The target was the oxidoreductase FAD-binding domain protein.

Target sequence: MADGTARNGTPFRPAAEAPNMDIEGTPVTVESSRDVGAETIALELETPEGFDALPGQFVLLRAVPWDVDESAEIDDDDVVMRHYTLSSPGVDETFEITVGIDPDGDLSPWLADLEGGETVHVEGPFGTITYEGDRDVVAVAGGPGVGPAVAIAEAAHEAGHDATVIYQDDAPAHEDRLEALEDAGADVAVLEDDDEAGLVDAIDSHVDDGQLYAFGFETFVTTVADAIDDAGGDADEALIENFG

Starting nanobody, numbered sequentially along the chain: QVQLVESGGGSVQAGGSLRLSCAASGRTFRIAYMAWFRQAPGKERENVAVINWYDGSTYYAESVKGRFTISRDNAKNTVYLQMNSLKPEDTAVYYCAAYDAGGFDGDPGPPRVYWGQGTQVTVSS

In silico complex, binder last:
């Protein structure tokens, strides 16, 4: 396995298109970066023309290792593509993504070092899970799933609907936004990773309070789906994005 | 690991048709694209057609537009290339490729592109 191990903190660079596929991404400027949790940042990205995304959707971001010759044909095996869900309630001049940072990882340390004015290449929006401001919501999140969850909850509040956020993470992100939602009247529960009973109880308490959304890795979303069914809901009607 | 198995190649007279298939087996996480490439003797490998797995959007090399159609069957993890109005210039080994973008918001290692072993298409005058 080729590794893009960080040797100077910037192991990647933008890739306009997947090599040898003749599919172009859209260059977007990083407008800002901020820490949103102990292991998590948020990037604000310039909104491309015609980018009509809704909360719940995602983009595909591309990069190549920094030591790949920019003048040479890039090997397809060098291109890294990663999904990032929208973590802002809407799209205007900018949109936001939330990035979990692994210091030993390949791509996430590079994203953490990006500054305003730098460019990334994205495709999208993609995804059929959306929120259109039309109903009350219950957003259930594990780990990085907090990004789309707070975005949907904020969009619901802005549209005059009730929101519930049930969030499980030992290293919570977006705590300022969660607090603001709670202050505005949303129900917010933040749970430690090992508190499955609390997660199940919170879902049971809110299963009928709105459209259910769930975002997180496979084990988490499987637990959530089971909890919805056990609470008398219908997990098949919930909008669930399995992060893998 | 992921294996890609192409089938449907063969010999055909100019103006004829062939349909290639590529079935993925093994563990696939999140395929972002599947594609067909071809390589004629002494030439560089070139992209022929690509399909975006999320929305079904398709892209074609100019030399094959209007004659070739890429399509997919997500339930079978299979992509197809319908090749009509074949020309001698289409003679090549055709390769299937799959671009696995991994999961969401994780940090997997370097990208993974999987390639089939190729299937020969020969178009006689």

All structures and effects on binding were computed, not measured, and reflect how a prediction model judged each interface.

## Round 1: R30S/P110D

R30S/P110D was predicted to bind more weakly than the starting design, which remained the parent. R30 in CDR1 had grazed target H83, whereas serine lay near target E218 and N242 in a shifted pose. In CDR3, position 110 lost its light contact with target D106, possibly because the two aspartates repelled each other.

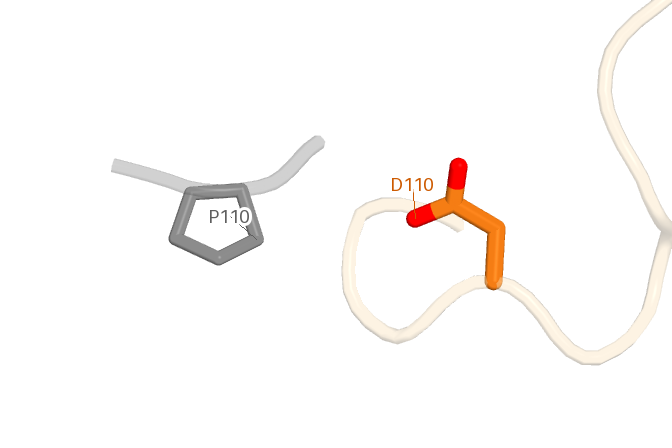
P110D with the old binder laid onto the new pose (old side chain gray, new orange, target residues blue, though none is close enough to appear here). Throughout, dashed lines are the polar contacts of just the one model drawn; the text follows the consensus of the predictions, so the two can differ.

## Round 2: D55E/Y99Q/A101I

With D55E/Y99Q/A101I, predicted affinity decreased sharply. In the parent, D55 rested on target F126, Y99 contacted target M21 and hydrogen-bonded to target D76, and A101 sat against target M81. The variant could not be placed reliably, so lost aromatic packing and crowding by isoleucine were only possible explanations.

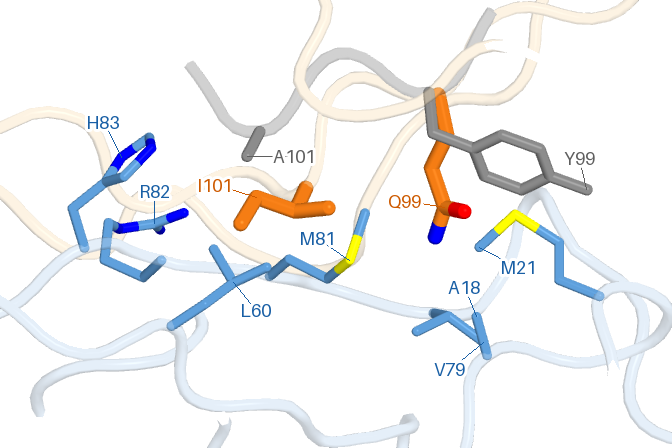
Y99Q/A101I laid onto the parent's pose, near target M21, V79 and M81.

## Round 3: R30F/F104P

R30F/F104P was predicted to be roughly neutral and was not kept. F104 in CDR3 had lain among target F58, H83, T85, E241 and F243, with a backbone hydrogen bond to the last. In a shifted pose, proline touched only target F217 and F243. F30 gained packing against target N242, F243 and G244, which may have compensated.

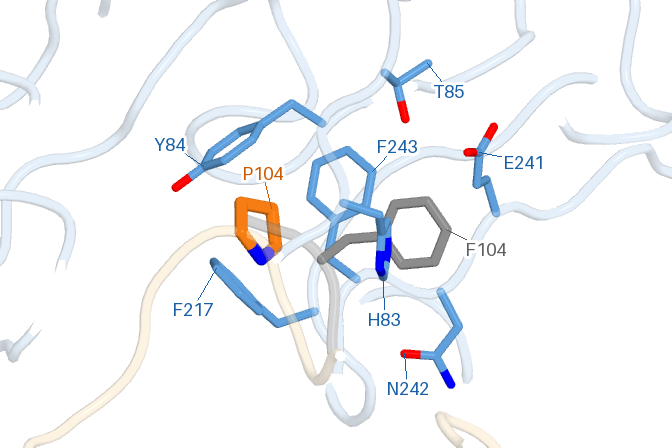
F104P beside target H83, F217 and F243.

## Round 4: Y54G/D55I/P111Y

Y54G/D55I/P111Y was predicted to be strongly deleterious, and no dependable pose emerged. In CDR2, Y54 had nestled against target F58, H83 and F126, hydrogen-bonding to the histidine, while D55 shared the F126 contact. Glycine could replace neither ring nor hydroxyl, though added bulk at position 111, beside target V79 and V80, may also have hurt.

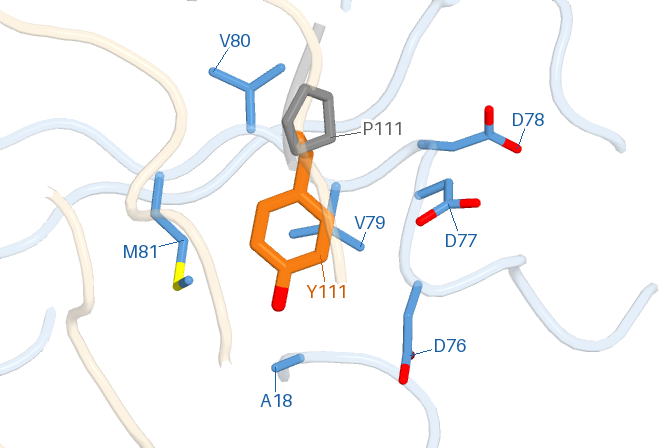
P111Y laid onto the parent's pose, near target V79, V80 and M81.

## Round 5: Y33D/F104I/P111M/R112S

Y33D/F104I/P111M/R112S was predicted to diminish binding greatly. Y33 in CDR1 had covered target M21, I23 and M81 and hydrogen-bonded to target E123. Aspartate probably suited neither that hydrophobic patch nor its acidic neighbour. R112 had no steady contact, but with F104 and P111 also replaced and the pose uncertain, the cause could not be isolated.

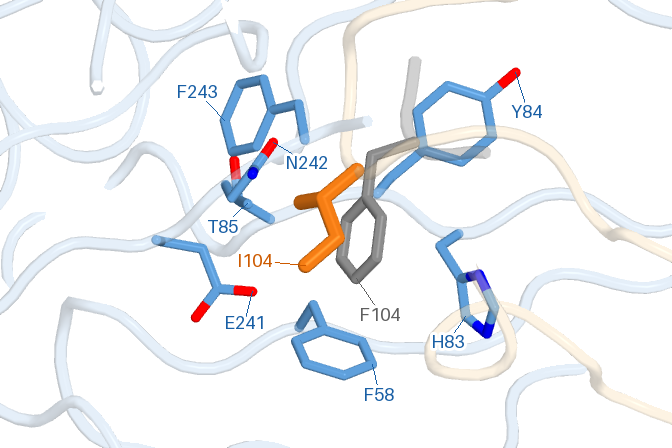
F104I among target F58, H83 and F243.

## Round 6: D105N/P111L

D105N/P111L was predicted to bind more tightly and became the parent. N105 kept the backbone hydrogen bond to target H83 and added bonds to the backbone and side chain of target T85, plausibly because an amide can donate hydrogen bonds where a carboxylate cannot.

P111 had touched target V79 and V80. Leucine reached target P19, V79 and M81 and made a backbone hydrogen bond with V79, probably using the NH that proline lacks. Together these gains apparently outweighed losses that included Y99's contact with target D76.

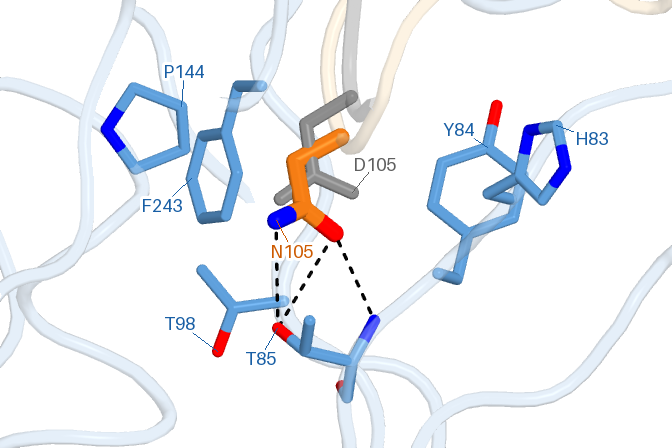
D105N beside target H83, T85 and P144.

## Round 7: Y33H/P108E

Predicted affinity decreased with Y33H/P108E. The smaller histidine retained target I23 and E123 but lost tyrosine's contacts with target M21, L60, R62 and M81. Position 108 exchanged packing against target R82 for a backbone hydrogen bond to it, and L111 lost its bond to target V79. Poorer coverage of the hydrophobic patch was one likely cost.

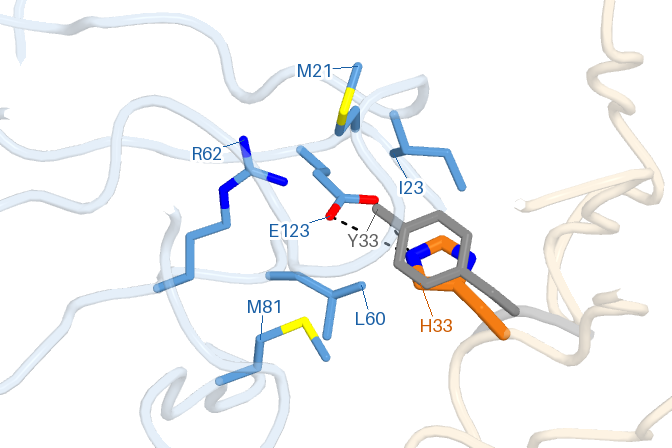
Y33H among target M21, I23, M81 and E123.

## Round 8: N52V/D55L/G102Y/F104W

N52V/D55L/G102Y/F104W was predicted to bind far more weakly. N52 and D55 had both leaned on target F126, and the G102 backbone had hydrogen-bonded to target H83. Larger rings at 102 and 104 may have overfilled the space around that histidine, although there was no trustworthy pose to confirm it.

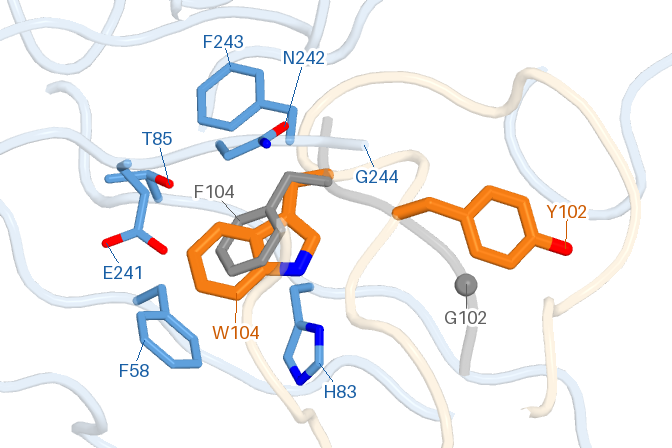
G102Y/F104W near target F58, H83 and F243.

## Round 9: F29L/R30G/P108R

F29L/R30G/P108R was predicted to be beneficial, and all three mutations were carried forward. Unlike F29, which had no steady partner, leucine settled against target N242. Position 108 moved its packing from target R82 to F217, and binder A32 gained contact with target L60. These additions seemingly repaid the loss of R30, which in this parent had formed a salt bridge with target E241 and a hydrogen bond to target N242.

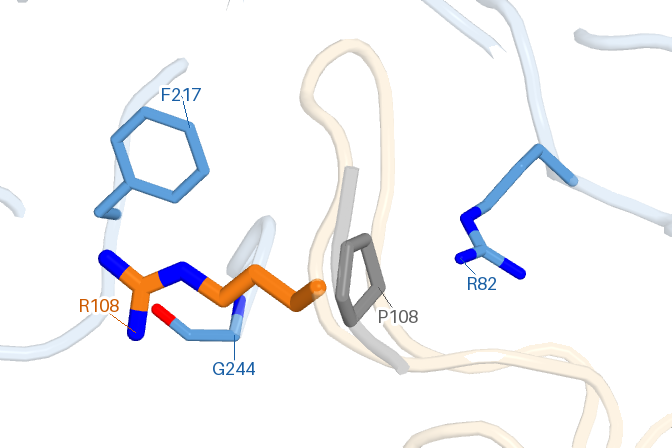
P108R with target R82, F217 and G244.

## Round 10: D55S/Y59W/A101L/F104S

A large decrease in predicted affinity followed D55S/Y59W/A101L/F104S, leaving the pose unresolved. Y59 and A101, which had touched target I23 and M81 respectively, both grew. D55, beside target F126, and F104, against target F58, H83 and F243, both shrank. Crowding, lost packing or both could have been responsible.

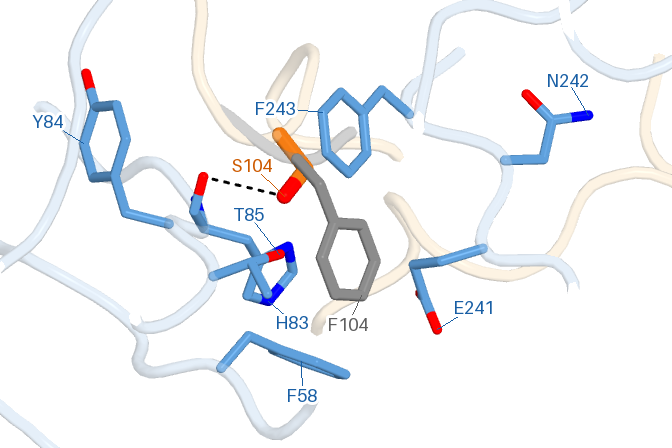
F104S among target F58, H83 and F243.

## Round 11: Y33V/G102D/V113I

Y33V/G102D/V113I was predicted to be highly deleterious and gave no reliable complex. Valine was probably too short to span target M21, I23 and M81, and lacked the hydroxyl for bonding to target E123. Replacing flexible G102 may also have disturbed its backbone bond to target H83. V113 had no lasting contact in the parent.

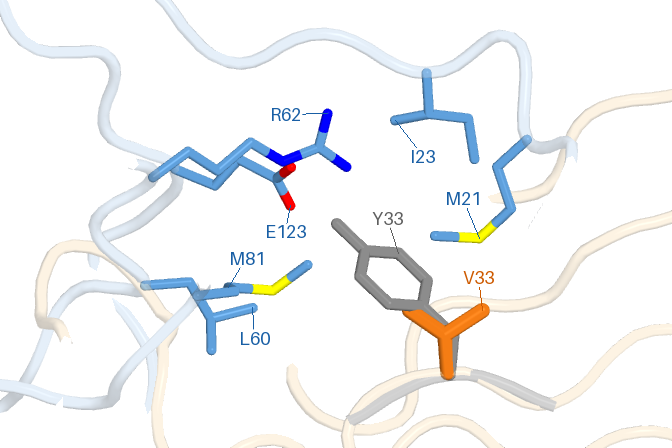
Y33V laid onto the parent's pose, near target M21, I23, M81 and E123.

## Round 12: G106I/D107Q/P110W

G106I/D107Q/P110W was predicted to diminish binding severely. G106 and P110 had only brushed the target, but D107 had formed a salt bridge with target R82 and hydrogen bonds to the backbone of target D106, L107 and S108. Uncharged glutamine would be expected to suit this site less well, though the variant's placement was too uncertain to tell.

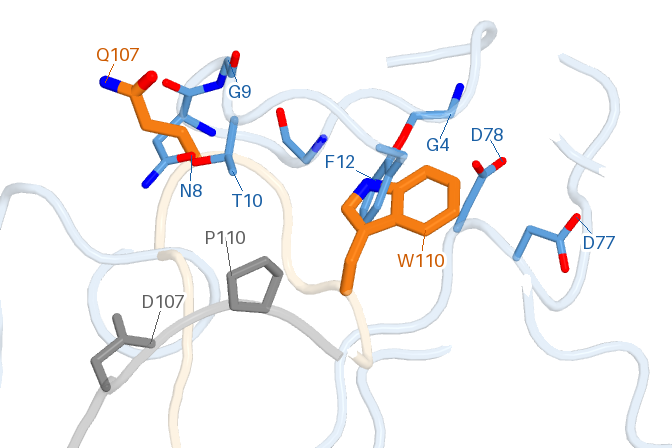
D107Q/P110W laid onto the parent's pose, with target F12, D77 and D78.

## Round 13: L29N/Y59T/Y99H/P110A

L29N/Y59T/Y99H/P110A was predicted to bind much more weakly. Position 29 loosened against target N242, T59 lost target I23, and A110 no longer grazed target D106. H99 traded tyrosine's packing against target M21 for contacts with target P19, N20, V79 and M81. Those new contacts apparently did not make up for the lost hydrophobic packing.

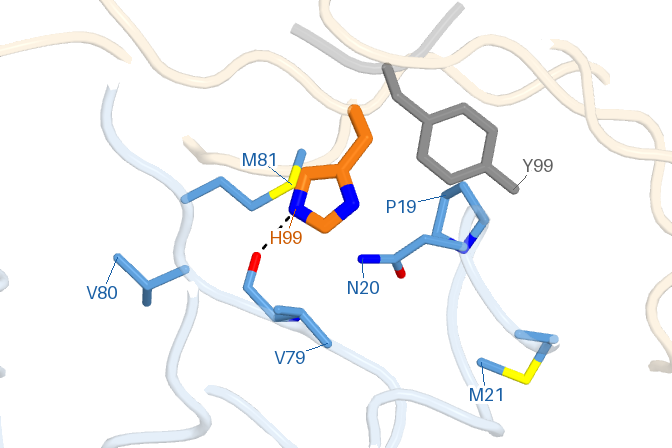
Y99H near target P19, N20, M21 and V79.

## Round 14: F104S/N105D/R112K

Predicted affinity decreased steeply with F104S/N105D/R112K. S104 kept none of phenylalanine's contacts, D105 lost the bonds to target H83 and T85, and binder Y54 and G102 also let go of that histidine. Position 112 still had no steady partner. Since aspartate at 105 had bonded to target H83 in the starting design, losing the F104 ring was the likelier trigger.

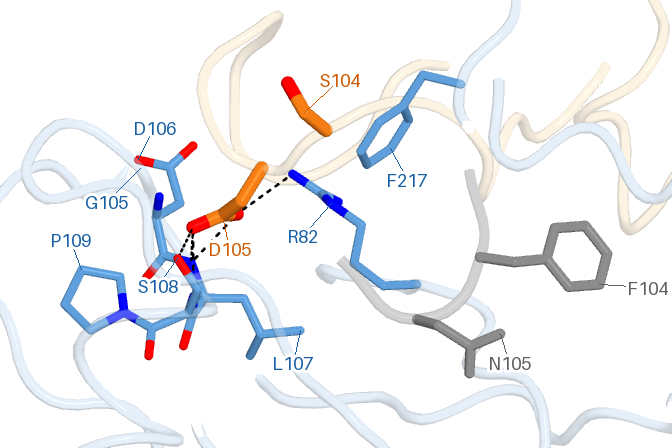
F104S/N105D with the old binder laid onto the new pose, near target R82, D106 and F217.

## Round 15: R27G/F104L/V113A

R27G/F104L/V113A was predicted to be strongly deleterious. Leucine preserved phenylalanine's contacts, and A113 merely skimmed target D77. Glycine removed R27's salt bridge to target E218, while losses elsewhere included G102's bond to target H83. These may have contributed, but the contacts did not clearly explain so large a drop.

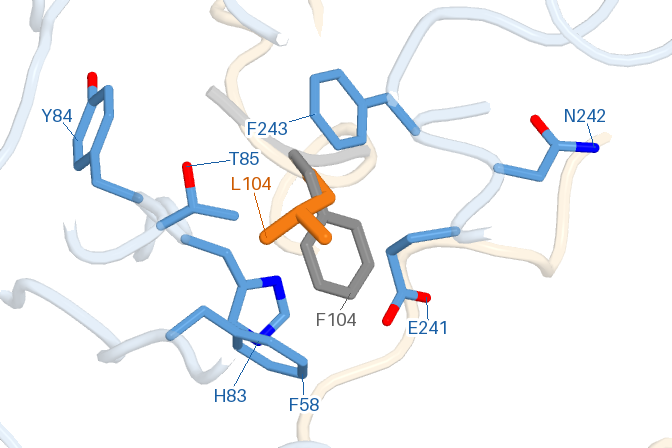
F104L among target F58, H83, T85 and F243.

## Round 16: Y54R/F104G/G109E

Y54R/F104G/G109E was predicted to bind far more weakly, with no credible pose. It removed both aromatic rings that had pressed against target F58 and H83, a probable source of the loss. Glutamate may also have restricted the loop at position 109, whose backbone had bonded to target R82.

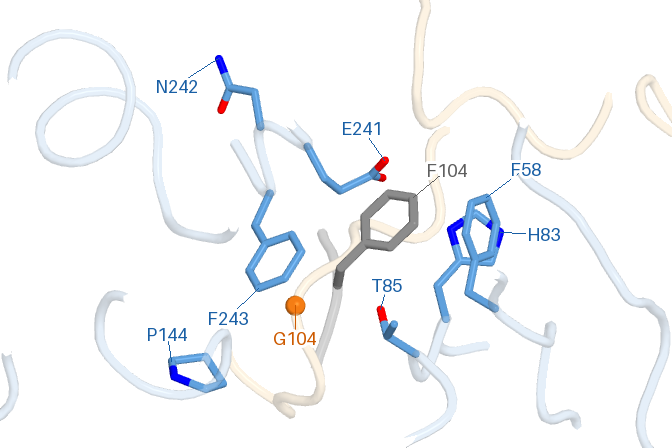
F104G near target F58, H83 and F243.

## Round 17: W53S/G106T/P110R/R112K

W53S/G106T/P110R/R112K was predicted to boost binding and was kept. Where proline had scarcely reached target D106, R110 formed a salt bridge with it and hydrogen-bonded to the backbone of target D77. T106 replaced glycine's glancing contacts with packing against target F217 and a backbone bond to target R82. Positions 53 and 112 had no steady contacts before or after, making R110 and T106 the likelier contributors, although neither was tested alone.

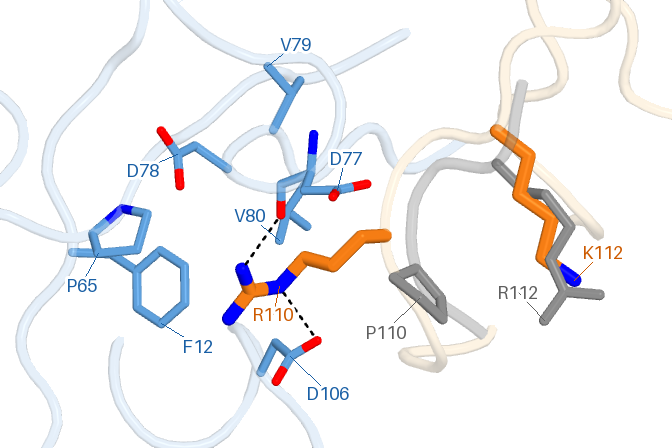
P110R/R112K with target D77, D78 and D106.

## The resulting design

The best design carried F29L/R30G/W53S/D105N/G106T/P108R/P110R/P111L/R112K, from rounds 6, 9 and 17, and was predicted to bind far more tightly than the start.

Final sequence: QVQLVESGGGSVQAGGSLRLSCAASGRTLGIAYMAWFRQAPGKERENVAVINSYDGSTYYAESVKGRFTISRDNAKNTVYLQMNSLKPEDTAVYYCAAYDAGGFNTDRGRLKVYWGQGTQVTVSS

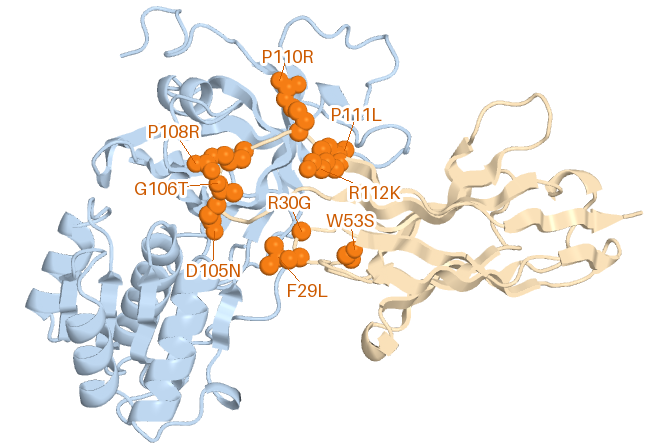
The final complex, with the target pale blue, the binder pale orange and side chains that differ from the start as orange spheres.

Because mutations always came in groups, preferences at single positions remain inferences. The predictions favor a CDR3 that hydrogen-bonds along the target from V79 to T85, with an amide at binder position 105, a carboxylate at 107 facing target R82, and leucine at 111 offering both packing and a backbone NH. They also favor aromatic binder residues: Y33 over target M21, I23 and M81, and Y54 and F104 around target F58 and H83. At the edges, the best model placed L29 against target N242 and T106 against target F217, and paired binder arginines 27, 108 and 110 with target E218, D102 and D106, respectively.

The predictions argue against shrinking Y33 or Y54, adding bulk at binder positions 101 and 102, or placing acids at 108 to 110. Binder F104 is best retained, since its replacement was tolerated only as proline, alongside R30F and in a shifted pose.